The binder, a nanobody, covers a face built mainly from β-strands, edged by loops and a short stretch of helix. Much of it is greasy, with aromatic and aliphatic side chains, and a few charged residues are scattered through it. The target is a surface-adhesin E family protein from Pseudoduganella, and the sequence shown may be only one domain of it.

Target sequence: MRALSSALLLAVSATALPAAHAAEWTRVGRGANPEVYVDLASIKEENNGRSAWVMRNFRKEQTAPDGKPYRSMRVQHLYACQDHTATLQAQAFYPDAMGKGEAIGNFKYEQYDAEKIAAGSAMDSVSRRVCRKKLRKVRR

Starting binder: QVQLQESGGGLVQAGGSLRLSCAASGSITSSYIITWYRQAPGKQREWVATMIPGGRTFYASSVEGRFTLSRDNAKNTVYLQMNSLKPEDTAVYYCNLNRLIDEYWGQGTQVTVSS

Every gain, loss or non-effect below is a computed estimate, and so are the structures. Nothing was measured, and whether any of these designs really binds is unknown. Numbering simply counts along each chain as shown, not by an antibody scheme.

In the starting model, CDR2 of the binder covers the target's Pro65, Asp66, Phe107 and Tyr112. CDR1 reaches Glu115 and Tyr112. In CDR3, Arg99 pairs with Glu115, while Leu100 and Ile101 sit near the helix around Ala122 and Met123. Each round is compared with the parent sequence, meaning the best design so far.

### Round 1: F58A

With F58A present, the binder's hold on the target is predicted to loosen, and by a lot. Phe58 sits in CDR2, where its ring lies against the target's Pro65, Asp66 and Phe107. With alanine there, the model no longer settles on a reliable bound arrangement. The likely reason is lost size: a methyl group can't fill the space of an aromatic ring. The parent sequence stays as it was.

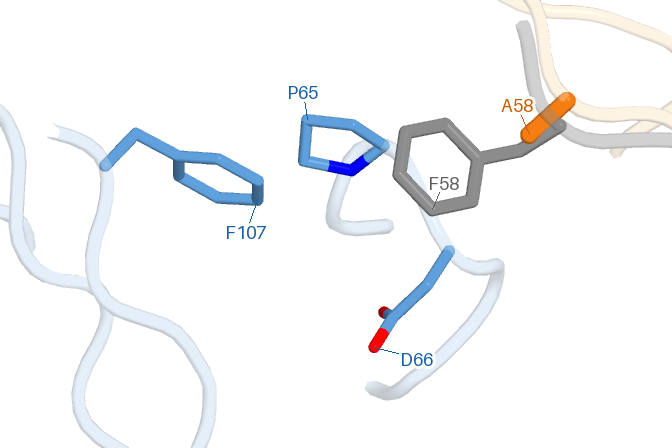
Close-up of F58A, old side chain gray and new one orange, with the target's Pro65, Asp66 and Phe107 in blue. Only one of the repeated predictions is pictured each time, with dashes for its possible hydrogen bonds; a bond that most other predictions lack is treated as absent in the text.

### Round 2: F58Y and D102L

Looked at F58Y with D102L today. Predicted call: reduces binding, heavily. Tyr58 keeps the ring but adds a hydroxyl. Asp102, in CDR3, has no steady contact with the target in the parent, and leucine swaps its charge for a greasy side chain. Again no dependable pose comes out, so the contacts can't say which substitution does the damage. Neither is carried forward.

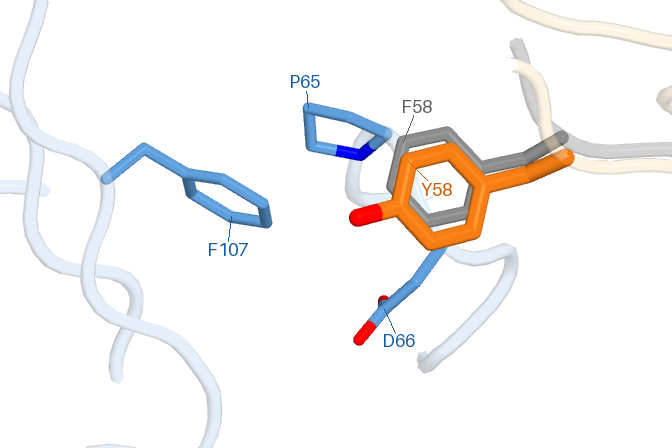
Close-up of F58Y with the target's Pro65, Asp66 and Phe107.

### Round 3: I33F

Within the binder, the I33F change is predicted to leave affinity for the target about the same. Ile33, in CDR1, only grazes the target's Gln91 and Phe93. Phe33 rests against Pro65, Gln91 and Tyr109, and the binder's Ser31 also comes up against Glu115. A larger aromatic side chain plausibly reaches more of this surface, but the contacts don't explain why that brings no gain. The parent sequence still has Ile33.

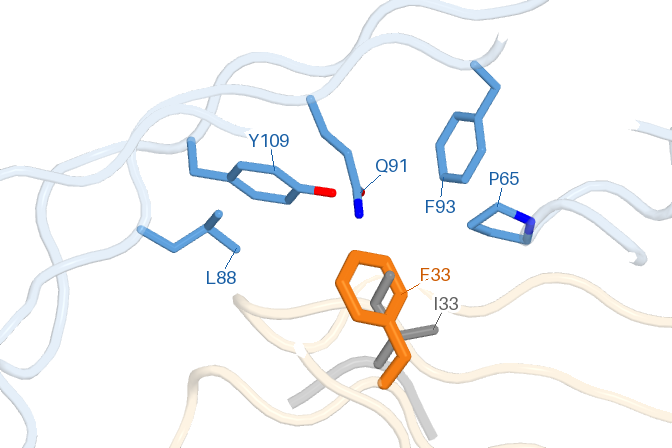
Close-up of I33F with the target's Pro65, Leu88, Gln91, Phe93 and Tyr109.

### Round 4: T50F and D102F

CDR2 T50F and CDR3 D102F in the binder — predicted to weaken binding to the target by a wide margin. The Thr50 side chain hydrogen-bonds to the backbone of the target's Pro65 and touches that residue. Phenylalanine can't make that bond and is much bulkier, which may be part of the trouble. Asp102 still has no steady contact to lose. With no trustworthy pose for the pair, blame can't be divided, and both are dropped.

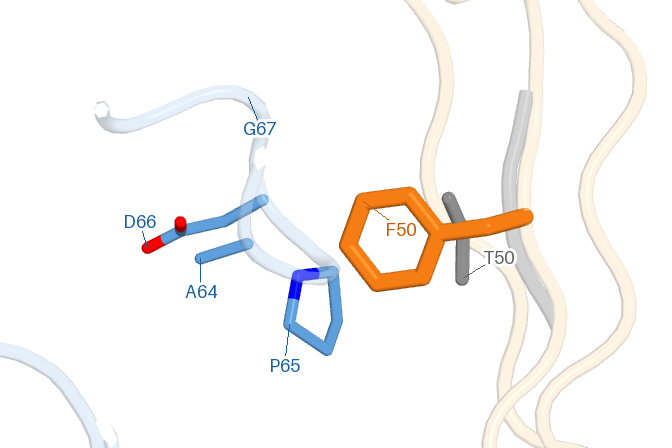
Close-up of T50F, laid onto the earlier design's pose, with the target's Ala64, Pro65, Asp66 and Gly67.

### Round 5: I33F and L100M

Provided I33F and L100M are both present, the binder's hold on the target is predicted to tighten greatly. Phe33 now lies against the target's Pro65, Leu88, Gln91 and Tyr109. In CDR3, Leu100 touches His77 and Met123, whereas Met100 reaches Ala86, Glu115, Ile117 and Met123. The side chains of Arg99 and Asp102 gain hydrogen bonds to the backbones of Lys116 and Ala122, while Thr50 loses its bond to Pro65. Since I33F alone changed little, the gain seems to need L100M, perhaps because methionine is long and flexible. Whether it also needs Phe33 is untested. Both join the parent sequence.

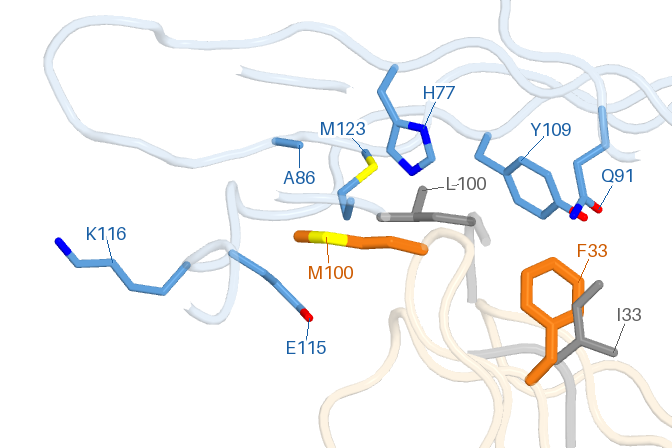
Close-up of I33F and L100M with the target's His77, Ala86, Gln91, Tyr109, Glu115, Lys116 and Met123.

### Round 6: F58Y and I101T

Looked at F58Y with I101T today. Predicted call: reduces binding. Tyr58 keeps its contacts with the target's Asp66 and Phe107 but loses Pro65. Ile101, in CDR3, lies against Val54, Arg56, Ala122, Met123 and Val126; Thr101 keeps only Met123 and adds a hydrogen bond to Glu115. Threonine is smaller and more polar, a plausible handicap in a greasy spot. The whole pose shifts, though, so the two effects can't be separated. The parent sequence is unchanged.

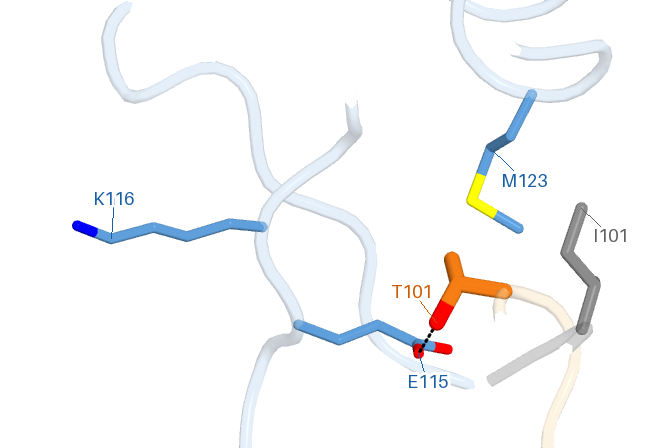
Close-up of I101T, the old binder laid onto the new pose, with the target's Glu115, Lys116 and Met123.

### Round 7: Y32G and N98R

Within the binder, the Y32G and N98R changes together are predicted not to alter affinity noticeably. Tyr32, in CDR1, merely brushes the target's Glu115, and glycine gives up even that. In CDR3, Asn98 sits loosely beside Arg56, and Arg98 puts a second positive charge there. Like charges should repel, yet no net cost appears, and a new contact between Asp102 and Ala122 doesn't clearly explain it. Neither substitution is kept.

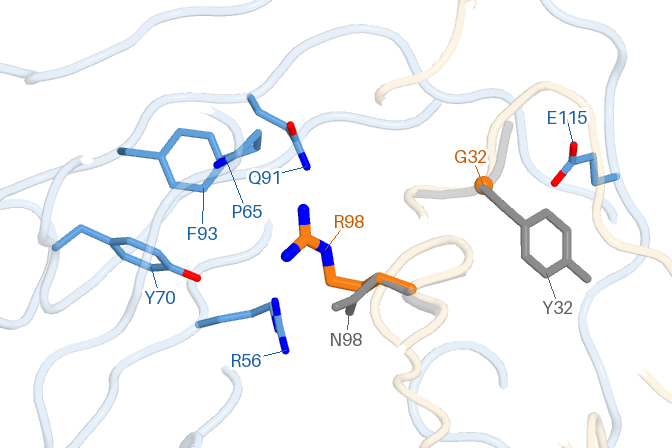
Close-up of Y32G and N98R with the target's Arg56, Pro65, Tyr70, Gln91, Phe93 and Glu115.

### Round 8: S31T and R99Y

CDR1 S31T and CDR3 R99Y in the binder — predicted to leave binding to the target much as it is. Thr31 keeps the hydrogen bond to the target's Glu115 and adds contact with Tyr112. Tyr99 gives up arginine's salt bridge with Glu115, but still touches that residue and still bonds to the backbone of Lys116. Those retained contacts may offset the lost charge pair. The parent sequence keeps Ser31 and Arg99.

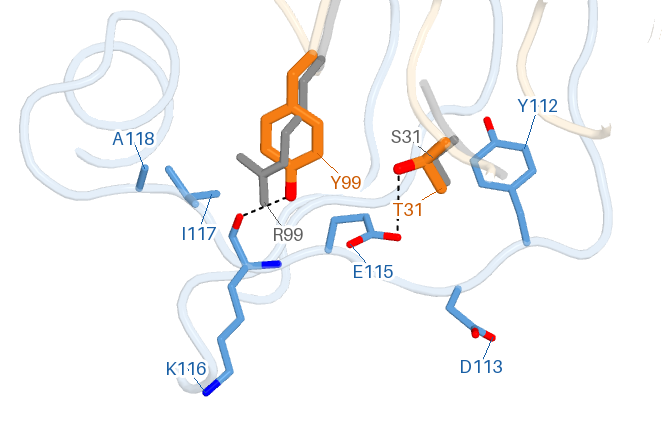
Close-up of S31T and R99Y with the target's Tyr112, Asp113, Glu115, Lys116, Ile117 and Ala118.

### Round 9: N98E

Provided N98E is present, the binder's hold on the target is predicted to tighten. Asn98 hardly meets the target's Arg56, while Glu98 forms a salt bridge with it. Opposite charges are the natural explanation. The gain comes despite losses elsewhere: the backbones of Pro53 and Gly54 drop their hydrogen bonds to Tyr112, and Ile101 leaves Val126. N98E joins I33F and L100M in the parent sequence.

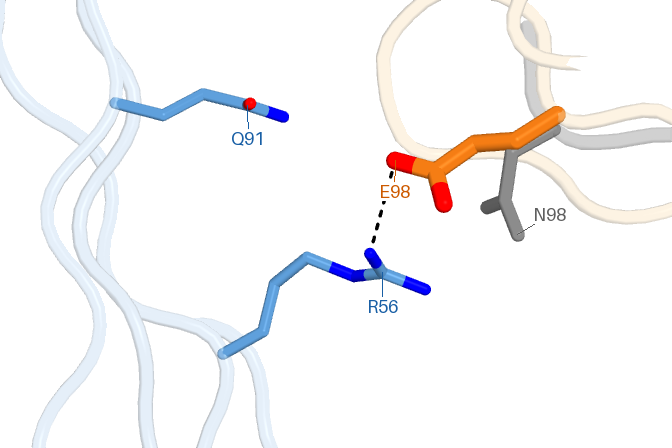
Close-up of N98E with the target's Arg56 and Gln91.

### Round 10: Y32W and F58W

Looked at Y32W with F58W today. Predicted call: enhances binding. Trp32 in CDR1 only skims the target's Glu115, just as Tyr32 did. Trp58 in CDR2 touches the same Pro65, Asp66 and Phe107 as Phe58. The backbone of Gly54 bonds to Tyr112 again, and Asp102 meets Ser121 and Ala122, though Phe33 leaves Pro65. Tryptophan's larger aromatic surface at position 58 may help, but the pair was never split. Both are carried forward.

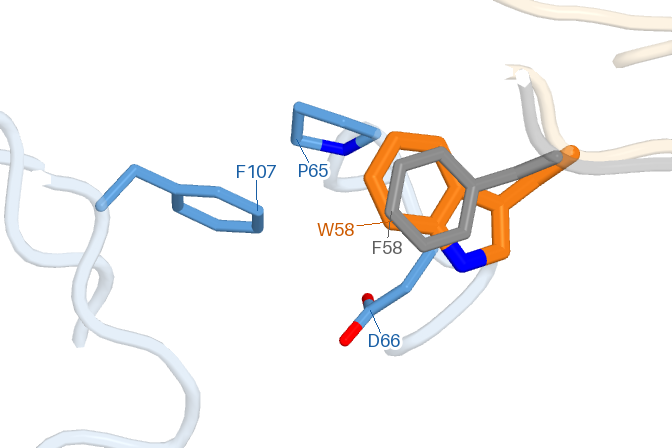
Close-up of F58W with the target's Pro65, Asp66 and Phe107.

### Round 11: I52V and I101H

Within the binder, the I52V and I101H changes together are predicted to decrease affinity for the target sharply. Val52, in CDR2, still meets the target's Pro65 but no longer Phe107. His101 hydrogen-bonds to Arg56, yet loses Ala122, Met123 and Val126. Asp102 also lets go of Ser121 and Ala122. Polar histidine is probably a poor replacement for isoleucine among those nonpolar side chains, though I52V may contribute. The parent sequence stands.

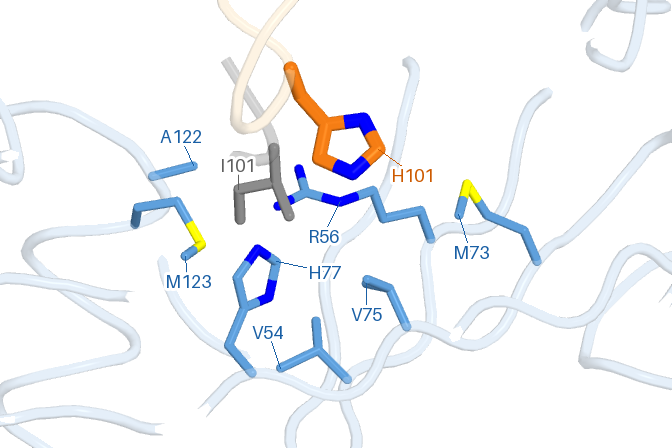
Close-up of I101H with the target's Val54, Arg56, Met73, Val75, His77, Ala122 and Met123.

### Round 12: S31M and F33Q

CDR1 S31M and F33Q in the binder — predicted to leave binding to the target about as is. Met31 trades serine's hydrogen bond to the target's Glu115 for contact with Leu88, Tyr112 and Glu115. Gln33 barely meets Pro65 and Gln91, where Phe33 lay against Leu88, Gln91 and Tyr109. Methionine's added nonpolar contact may make up for the lost ring. Neither substitution is carried forward.

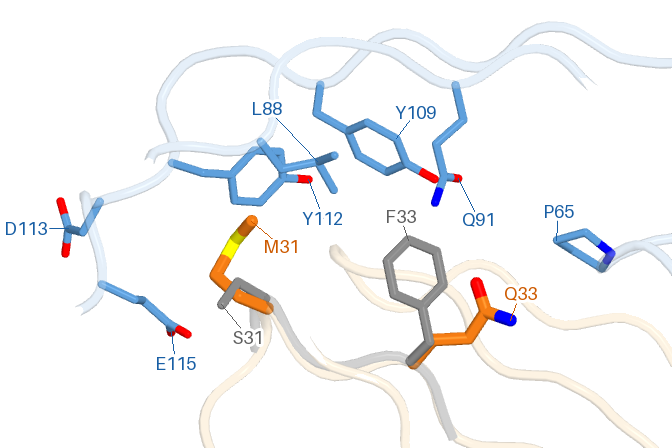
Close-up of S31M and F33Q with the target's Pro65, Leu88, Gln91, Tyr109, Tyr112, Asp113 and Glu115.

### Round 13: T29R and P53R

Provided T29R and P53R are present, the binder's hold on the target is predicted to loosen badly. Arg29, in CDR1, swaps threonine's hydrogen bond to the target's Glu115 for a salt bridge with Asp113. In CDR2, Arg53 still touches Tyr112 but loses Tyr109 and the backbone hydrogen bond to Tyr112. Gly54 loses its own bond there, and Glu103 its salt bridge with Arg56. A long charged side chain probably suits the spot between two tyrosines less well than compact proline, but the substitutions weren't tested apart. The parent sequence remains.

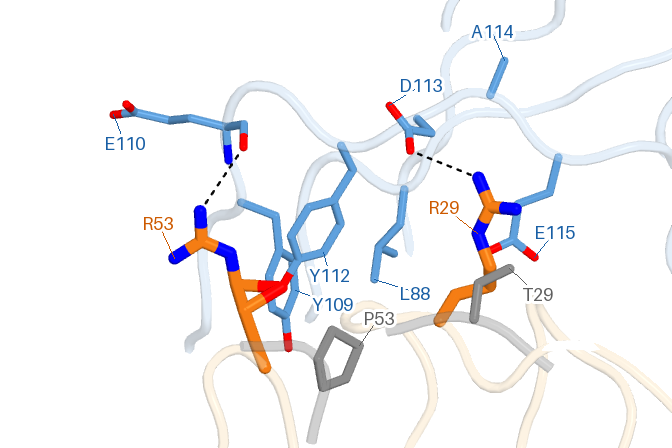
Close-up of T29R and P53R with the target's Leu88, Tyr109, Glu110, Tyr112, Asp113, Ala114 and Glu115.

### Round 14: F33V and P53V

Looked at F33V with P53V today. Predicted call: reduces binding. Val33 has no steady contact, so Phe33's touch on the target's Leu88, Gln91 and Tyr109 is gone. Val53 meets Leu88, Tyr109 and Tyr112, but the backbone hydrogen bonds from positions 53 and 54 to Tyr112 disappear. Valine is probably too small to replace the ring at 33, though either substitution could be responsible. Both are left out.

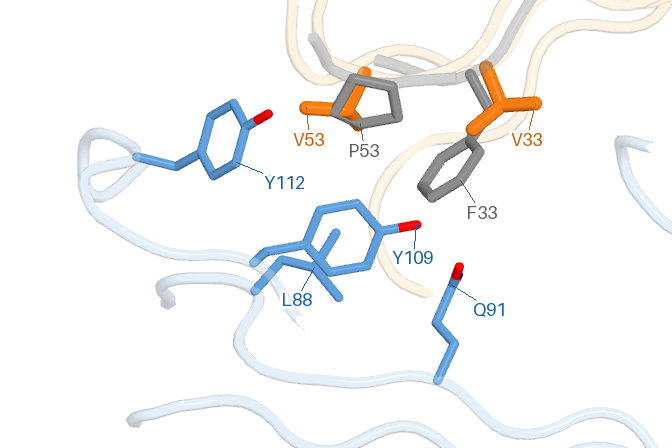
Close-up of F33V and P53V with the target's Leu88, Gln91, Tyr109 and Tyr112.

### Round 15: I101S

Within the binder, the I101S change is predicted to decrease affinity for the target by a large amount. Ser101 hydrogen-bonds to the target's Arg56 but gives up Ala122, Met123 and Val126. Arg99 loses its bond to Lys116, and Asp102 its bond to Ala122. Here position 101 is tested alone, and the likely cause is a small polar side chain replacing a greasy one. Ile101 stays.

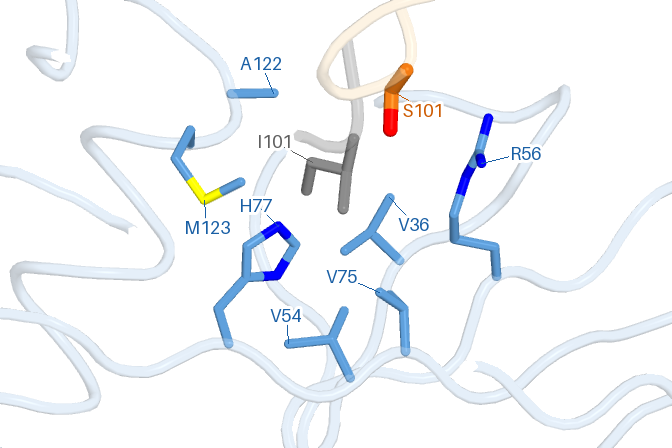
Close-up of I101S with the target's Val36, Val54, Arg56, Val75, His77, Ala122 and Met123.

### Round 16: T50I and E98A

CDR2 T50I and CDR3 E98A in the binder — predicted to weaken binding to the target severely. Ile50 still touches the target's Pro65, as Thr50 does. Ala98 has no steady contact, so the salt bridge with Arg56 is gone. Losing that charge pair is a plausible cause, but T50I can't be cleared. Neither is kept.

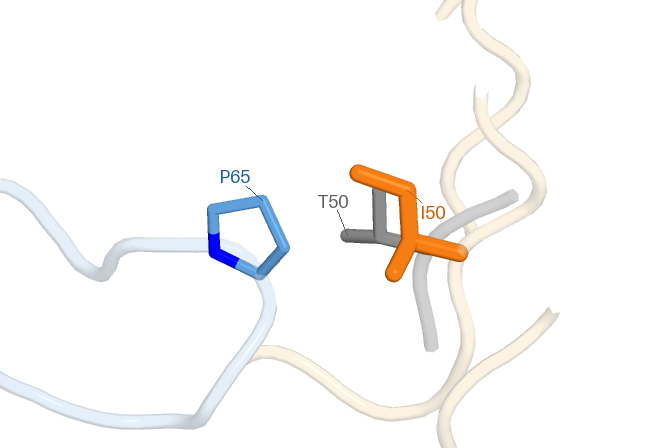
Close-up of T50I with the target's Pro65.

### What this target wants from a binder

The overall best is the design from round 10, carrying I33F, L100M, N98E, Y32W and F58W. It is predicted to bind far better than the start.

Final binder: QVQLQESGGGLVQAGGSLRLSCAASGSITSSWFITWYRQAPGKQREWVATMIPGGRTWYASSVEGRFTLSRDNAKNTVYLQMNSLKPEDTAVYYCNLERMIDEYWGQGTQVTVSS

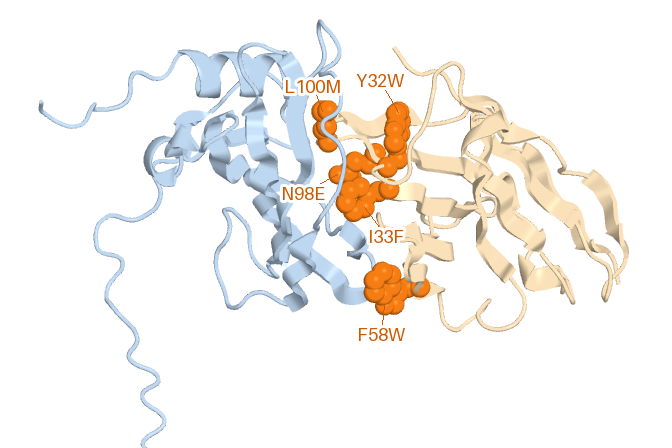
The whole final complex, target pale blue and binder pale orange, with the side chains that differ from the start as orange spheres.

The predictions favor a large aromatic at binder position 58, against the target's Pro65, Asp66 and Phe107. Alanine there is costly on its own; tyrosine appeared only in losing pairs, and tryptophan only in a winning one. At 101 they favor a greasy, branched side chain facing Ala122, Met123 and Val126. Serine alone fares badly, and threonine and histidine did so in company.

At 98, a negative charge suits the target's Arg56: glutamate helps by itself. Methionine at 100 looks valuable, though it was only tried beside Phe33. Position 33 is more forgiving, since phenylalanine alone changed little and glutamine passed alongside S31M.

Proline at 53 looks worth keeping near Tyr109 and Tyr112, and threonine at 50 near Pro65, but every test of either came with a second substitution. Positions 31 and 99 tolerated the paired changes tried. Above all, the predictions advise against shrinking the aromatic at 58 or putting a small polar side chain at 101.